Side-chain substitutions in a minibinder against a Lacrimispora zinc-ribbon protein

Leucine and aromatic side chains on a protein surface pose a problem of fit: a partner must shield them from water without crowding them or stranding its own polar groups. The target, a zinc-ribbon domain-containing protein from Lacrimispora, presents such a surface to an 84-residue helical minibinder. Every structure and binding outcome here is computed, and none is measured.

Target sequence: MYPEKAAEYSSNNEVTSDTILSTYSPLVEWDCLVCKMSCKGSVKDRVNEEIDCPYCNGREAIRGKTSFKALHSDLMKEWNLGNWLFIDPDDIIENYSDSVWWTCSECQNSYAMSPKKRLYYQKRKKEPCPYCKGLRRKMHHFL

Starting binder sequence: SVTKRSVRNRLEEIYRPVRERFPDNENARDLFERLMAQVAALPNDVLTPKEAAMFNAKIALFEEIMRQILAPEEAHERARRLHQ

In silico complex, binder last:
């Protein structure tokens, strides 16, 4: 095992790092030296650089720190109530690309848009609500 | 104790007026069906205390969402009945 990869190999694993081949494919636990988060990955994938710390590379959110909710709390006023049944905004990354529901604070209509696209409109100071832009007539109840 | 059956029955009770009044509301139907699927996926018929607490919270939120869908027609009537 490479020395730097051995330093991230968790002491919680039952198989010690000095007995594992670089091709070992079962999942083991890793402790990131940078962000201190733990994750699982095979030794094979870690050595091949297919899997590094998912929190540091932005593939996973750290609750309260790098999540969409943590970084964009100002947008939570418009986070539609129905999302909370299935999606915790503290568990998704900033650029989450799947559609979620928003309730426009100006007109109270609901619309679907990914957090990634919602941030695009905010950054460019453009109106995200299709109803306030006049692209749709009011057709929906709460959802 | 809380069971899968009791949770499903409560969800159907809450959803029924929305299904009857707004049968073409696909979003409400999707929310209901996803909740029913989550109940079906539970490993045992009797929920653990943690599972029961989670579904009790989901039921309360689902009820509020369905109430808001009915709000133009139902909120005034419900408020009147609760104050009898």

In the starting model, binder helices 2 and 3 cover a helical patch formed by target Leu81, Trp84, Leu85 and Phe86, with further contacts to target Trp101 and the C-terminal residues. All substitutions are in the binder. Each variant is made from and compared with the baseline, the best design up to that point.

With p.Leu35Asp in helix 2 and p.Lys58Tyr in helix 3, predicted affinity comes out far behind the baseline. Leu35 originally rests on target Leu85 and Phe86, while Lys58 lies against Leu85 and hydrogen-bonds to its backbone. The variant has no reliable docked model. A carboxylate on a nonpolar patch and the loss of the lysine amine are both plausible costs, which this pair cannot separate.

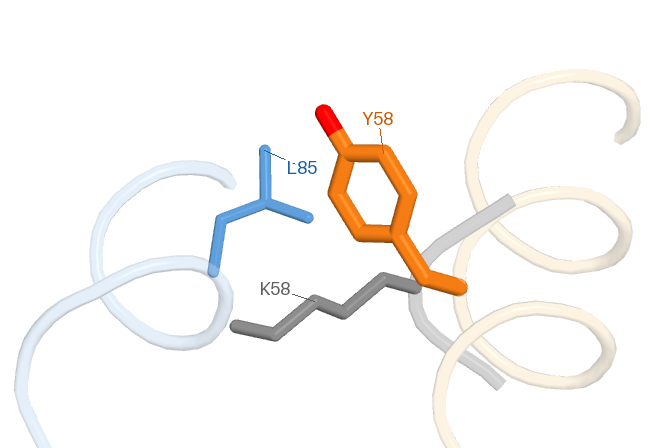
The p.Lys58Tyr substitution is overlaid on the earlier pose near target Leu85, with the old side chain gray, the new one orange and target residues blue. Here and below, any dashes link polar atoms that lie close in one sampled model; the text follows the consensus of the predictions, so the two can differ.

Introducing p.Asp30Pro and p.Gln38His, both in helix 2, gives a weaker predicted binder. Position 30 has no stable target contact in either form, and His38 meets target Phe86 as Gln38 does. The contacts therefore offer no explanation, although proline lacks an amide hydrogen and may disturb the helix.

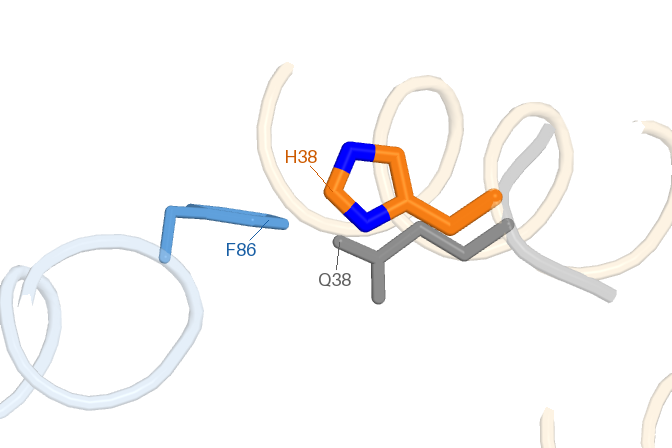
The p.Gln38His substitution is shown beside target Phe86.

In helix 3, p.Ile65Val appears to diminish predicted affinity. Ile65 sits against target Leu81 and Leu85, whereas the valine variant cannot be placed with confidence. Valine is one carbon smaller and may fall short of these leucines. The starting design remains the baseline.

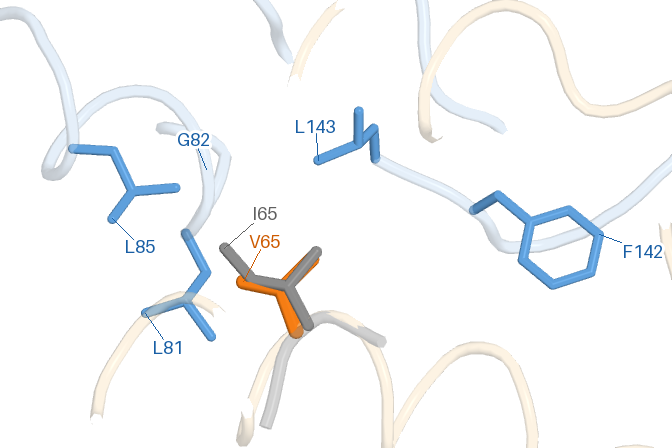
The p.Ile65Val substitution is shown with target Leu81, Gly82, Leu85, Phe142 and Leu143.

With p.Asn25Glu in the loop before helix 2 and p.His76Arg in helix 3, the modelled grip is much tighter. Asn25 only grazes target His141 and Leu143, and Glu25 only grazes target Ser110. Arg76 lies against target Phe142, where His76 has no lasting contact; arginine's long chain and flat guanidinium suit an aromatic partner.

The binder also shifts. Its Glu26 now meets target Trp101 and forms a salt bridge with target Arg136, its Asn27 hydrogen-bonds to target Asn80, and its Asn27 and Leu31 leave target Leu143. The gain may owe much to this repositioning, and neither substitution can be credited alone. Both enter the baseline.

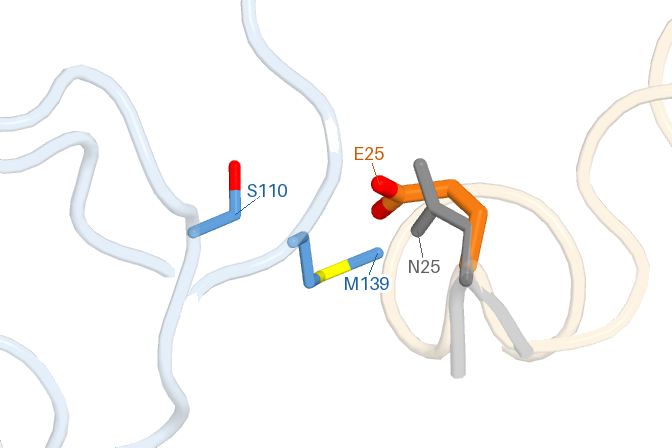
The p.Asn25Glu substitution is shown near target Ser110 and Met139, with the old binder overlaid on the new pose.

With p.Glu73Lys in helix 3, predicted engagement fades sharply. Neither side chain holds a steady target contact, yet the pose moves: binder Glu26 loses target Trp101 and Arg136, and binder Asn27 exchanges target Asn80 for Leu143. The charge reversal may act indirectly, through long-range electrostatics or the binder's own structure.

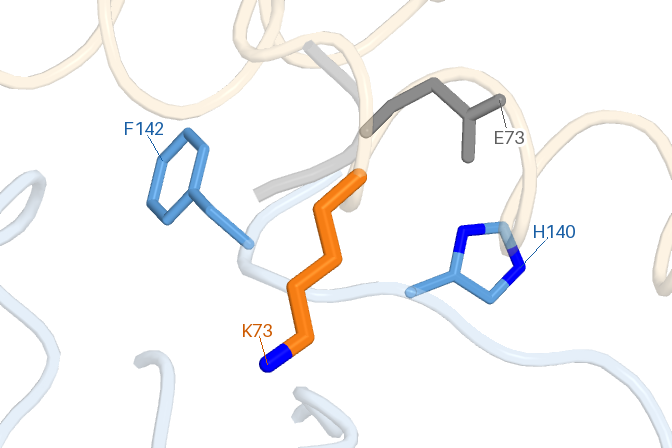
The p.Glu73Lys substitution is shown near target His140 and Phe142.

For p.Leu61Gln with p.Phe62Trp, neighbours in helix 3, computed affinity falls far behind. Leu61 touches target Leu81, Trp84 and Leu85, and Gln61 keeps only the latter two. Trp62 settles against target Leu85, which Phe62 merely brushes. The binder again slides toward the target's C terminus, giving up its links to target Trp101, Arg136 and Asn80 at positions 26 and 27. A polar amide among hydrophobic residues or a bulkier ring beside it could be responsible.

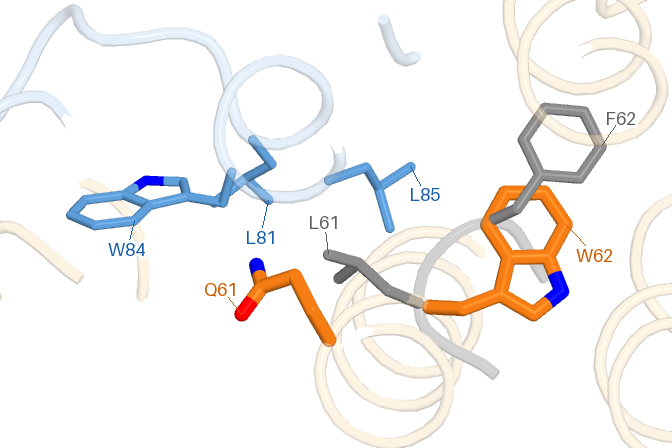
The p.Leu61Gln and p.Phe62Trp substitutions are shown with target Leu81, Trp84 and Leu85.

Combining p.Leu31Ile in helix 2 with p.Leu61Ile yields a weaker binder in the prediction. Leu31 covers target Gly82, Leu85 and Phe86, whereas Ile31 meets Phe86 and Trp101. Ile61 retains target Leu81 and Leu85 but loses Trp84. The pose shifts, and new packing by binder Leu35, Glu64 and Ile69 accompanies loss of the Glu26 contacts and the Asn27 hydrogen bond. Since isoleucine is an isomer of leucine, branching shape probably matters at one or both sites.

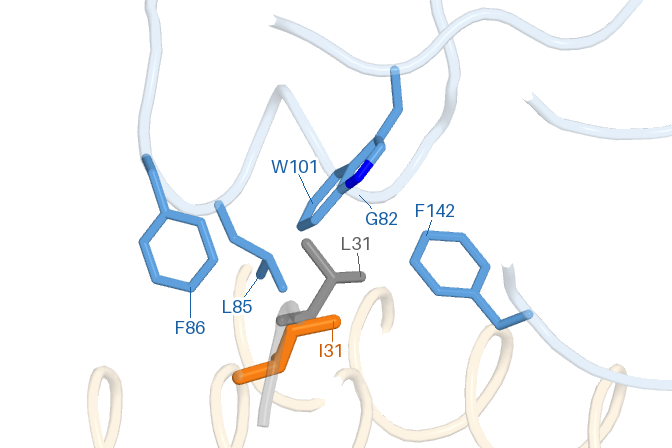
The p.Leu31Ile substitution is shown with target Gly82, Leu85, Phe86, Trp101 and Phe142.

The single substitution p.Leu31Phe appears to reduce modelled affinity greatly. No dependable pose replaces the one in which Leu31 nestles against target Gly82, Leu85 and Phe86. Glycine allows a close approach to the target backbone, and the space there may be too tight for a rigid ring.

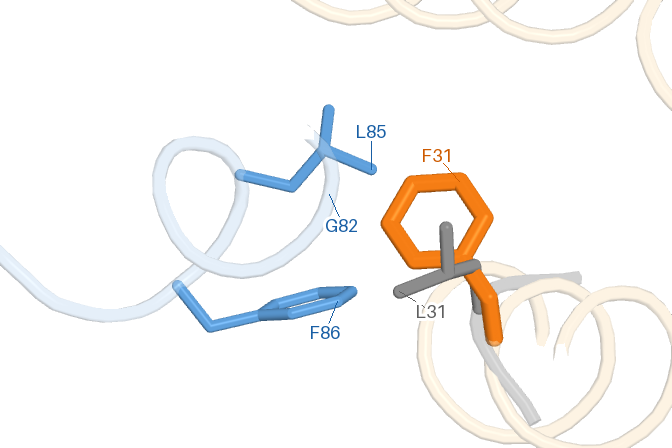
The p.Leu31Phe substitution is overlaid on the earlier pose beside target Gly82, Leu85 and Phe86.

With p.Asn27Leu, near the start of helix 2, the predicted grip is tighter. Asn27 hydrogen-bonds to target Asn80 and touches Trp101 and Ser110; Leu27 gives up the bond but packs against all three. Covering the indole with a nonpolar side chain of similar size is plausibly worth more than a hydrogen bond for which water competes. Elsewhere, binder Leu35 and Gln38 move from target Phe86 to Leu85, with Gln38 bonding to its backbone. Binder Phe62 also reaches Leu85, and binder Leu61 leaves target Trp84. Leu27 joins Glu25 and Arg76 in the baseline.

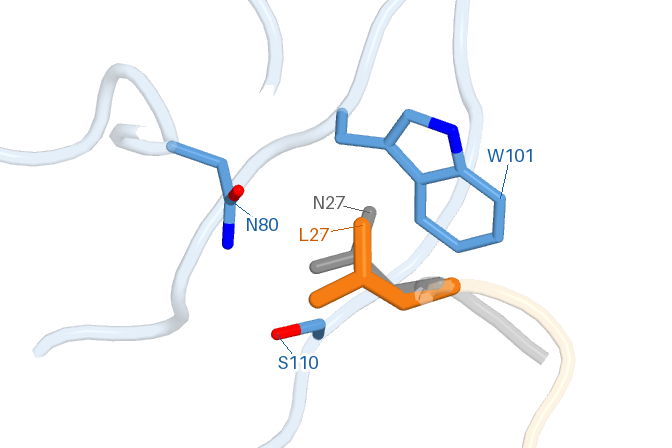
The p.Asn27Leu substitution is shown with target Asn80, Trp101 and Ser110.

With p.Glu25Gln and p.Gln38Arg, computed engagement stays about level. Loop position 25 makes no stable contact in either form. Arg38 trades the hydrogen bond to the target Leu85 backbone for packing on Phe86. Binder Leu35 and Leu61 regain target Phe86 and Trp84, while binder Glu26 and Phe62 lose target Trp101 and Leu85, respectively. These exchanges seem to balance, and the baseline is unchanged.

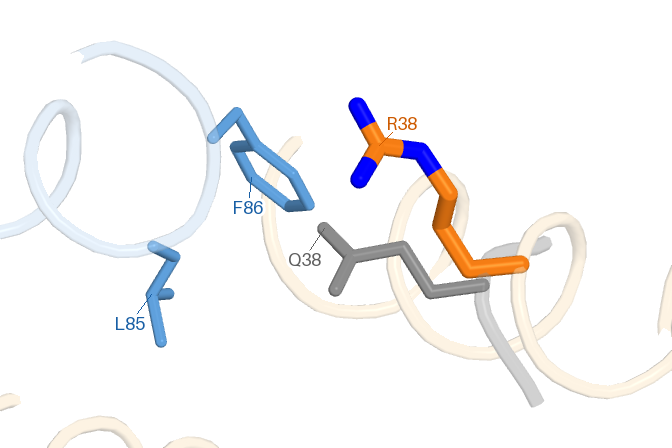
The p.Gln38Arg substitution is shown with target Leu85 and Phe86.

For p.Leu27Arg with p.Leu61Arg, predicted affinity comes out far behind. In the baseline, Leu27 lies on target Asn80, Trp101 and Ser110, and Leu61 on target Leu85. The variant has no convincing pose. Both substitutions place a long, charged side chain at a packed site, and either could prevent docking.

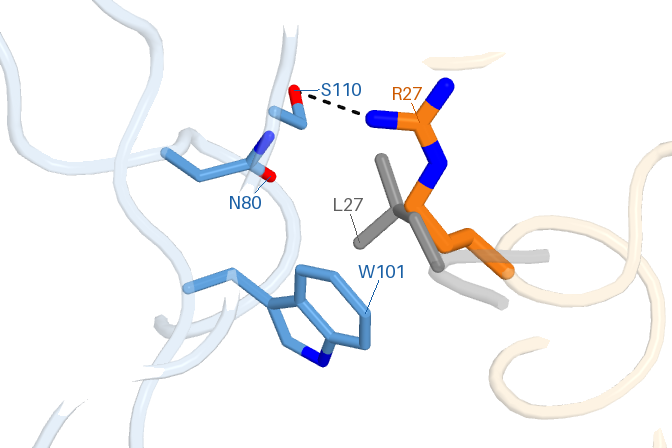
The p.Leu27Arg substitution is shown with target Asn80, Trp101 and Ser110.

Introducing p.Glu26Phe in helix 2 and p.Ile65Met gives predicted binding much like that of the baseline. Phe26 cannot form the salt bridge to target Arg136 and only skims Trp101. Met65 contacts target Gly82 instead of Leu81, and binder Arg34 gains a hydrogen bond to the backbone of target Ser99. Methionine may supply the reach that valine lacks. The salt bridge is either dispensable or compensated here, and neither substitution is kept.

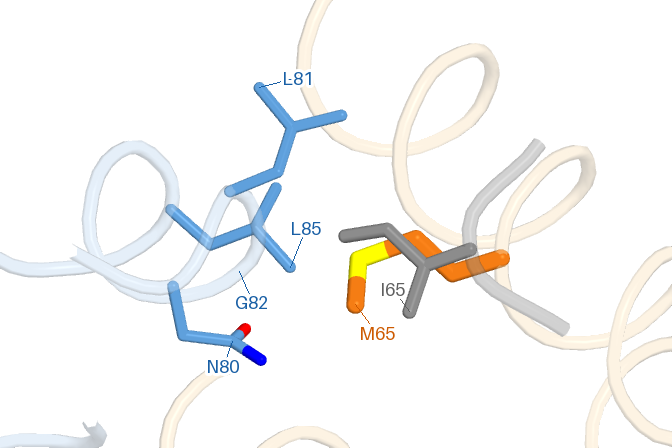
The p.Ile65Met substitution is shown with target Asn80, Leu81, Gly82 and Leu85.

In helix 2, p.Asp30Trp appears to lower computed affinity steeply. In the current baseline, Asp30 both touches and hydrogen-bonds to target Trp101. Trp30 contacts target Phe86 and Trp101 without that bond, and binder Leu31, Gln38 and Phe62 lose their hold on target Leu85, although Leu35 and Gln38 gain Phe86. The large ring probably costs a useful polar interaction while displacing Leu31.

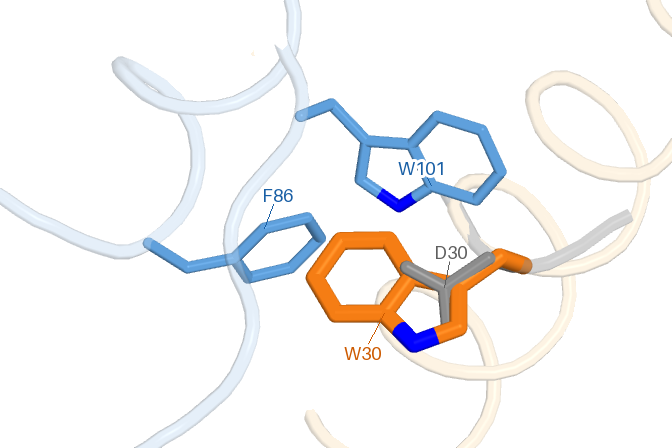
The p.Asp30Trp substitution is shown with target Phe86 and Trp101.

With p.Leu35Arg, the modelled grip is far looser. Leu35 rests on target Leu85, and no trustworthy pose emerges with arginine. Together with the earlier aspartate-containing variant, this suggests that the site resists burying a charge of either sign.

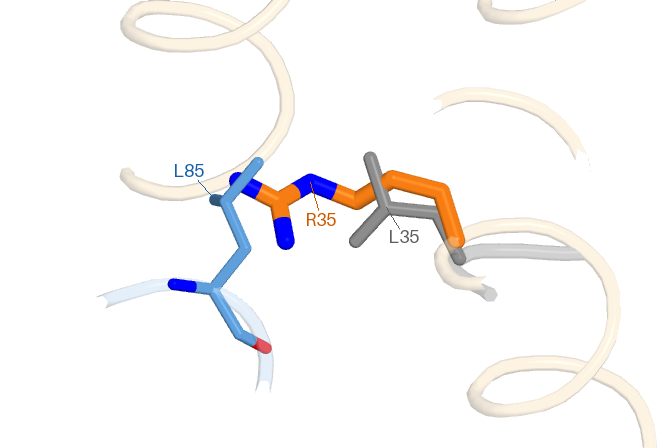
The p.Leu35Arg substitution is overlaid on the earlier pose beside target Leu85.

With p.Glu25Gln alone, predicted engagement remains about steady, and the baseline stands. Neither loop residue has a persistent target contact, so the negative charge seems unnecessary here. Binder Leu35 and Gln38 gain target Phe86 and binder Leu61 gains Trp84, while binder Gln38 and Phe62 release target Leu85. These contacts can evidently rearrange with little consequence.

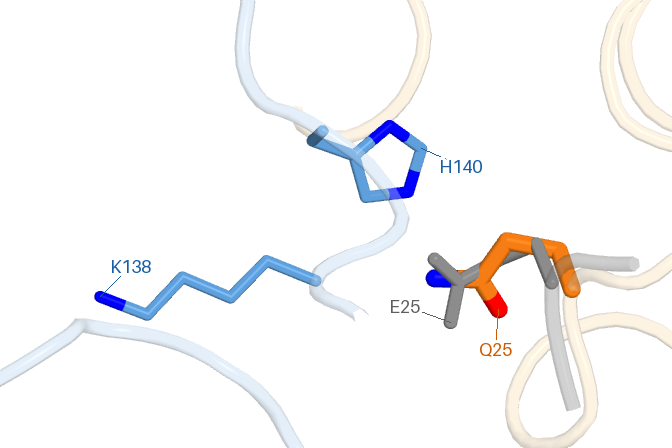
The p.Glu25Gln substitution is shown near target Lys138 and His140.

When p.Glu25Gln is paired with p.Lys58Trp, computed affinity comes out far behind. Gln25 just brushes target Ser110. Trp58 still lies on target Leu85 but lacks the lysine's hydrogen bond to its backbone. Binder Gln38 and Phe62 also release Leu85, as they do with p.Glu25Gln alone. Because that substitution is neutral by itself, the loss points to position 58, probably through the missing amine or the added bulk.

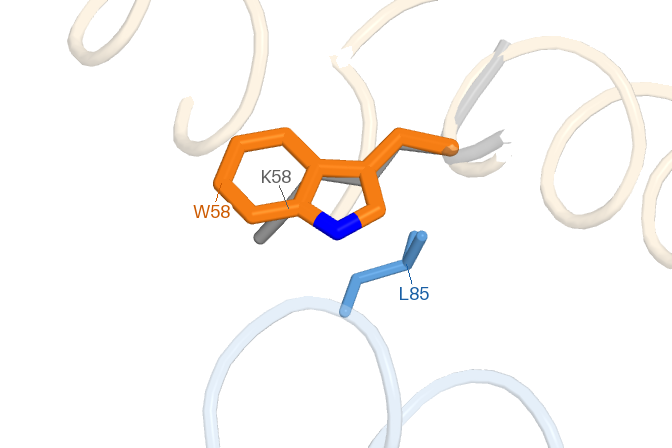
The p.Lys58Trp substitution is shown beside target Leu85.

The best design overall carries p.Asn25Glu, p.Asn27Leu and p.His76Arg. It is predicted to bind far better than the starting design, with a confidently modelled interface.

Final binder sequence: SVTKRSVRNRLEEIYRPVRERFPDEELARDLFERLMAQVAALPNDVLTPKEAAMFNAKIALFEEIMRQILAPEEARERARRLHQ

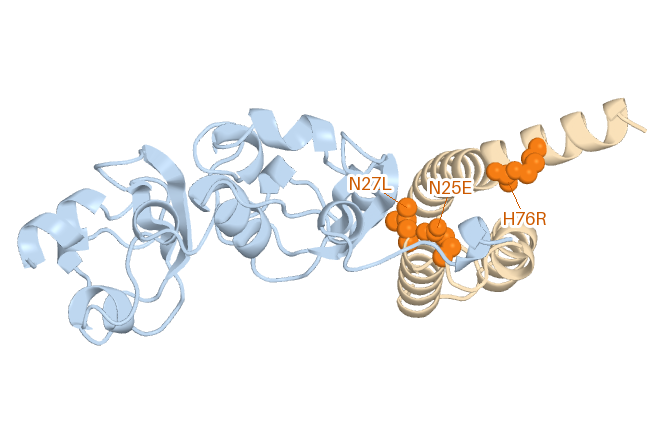
The final complex is shown with the target pale blue, the binder pale orange and the side chains that differ from the start as orange spheres.

The predictions favor a binder that encloses target Leu85 with well-fitted nonpolar side chains and hydrogen-bonds to its backbone. That means leucine at binder positions 31 and 35, lysine at 58, and a hydrophobic residue longer than valine at 65, near target Leu81 and Gly82. Leu61 and Phe62 complete this group, although they are varied only alongside other substitutions. At target Trp101, the models favor leucine at binder position 27 and the small hydrogen-bonding aspartate at 30.

Away from this core, they support keeping binder Glu73 and Arg76, the latter tested only together with Glu25. Position 25 accepts glutamate or glutamine, and positions 26 and 38 show some latitude in paired variants. The predictions disfavor charges in place of the interface leucines, aromatic bulk at 30, 31 or 58, and a change from glutamate to lysine at 73.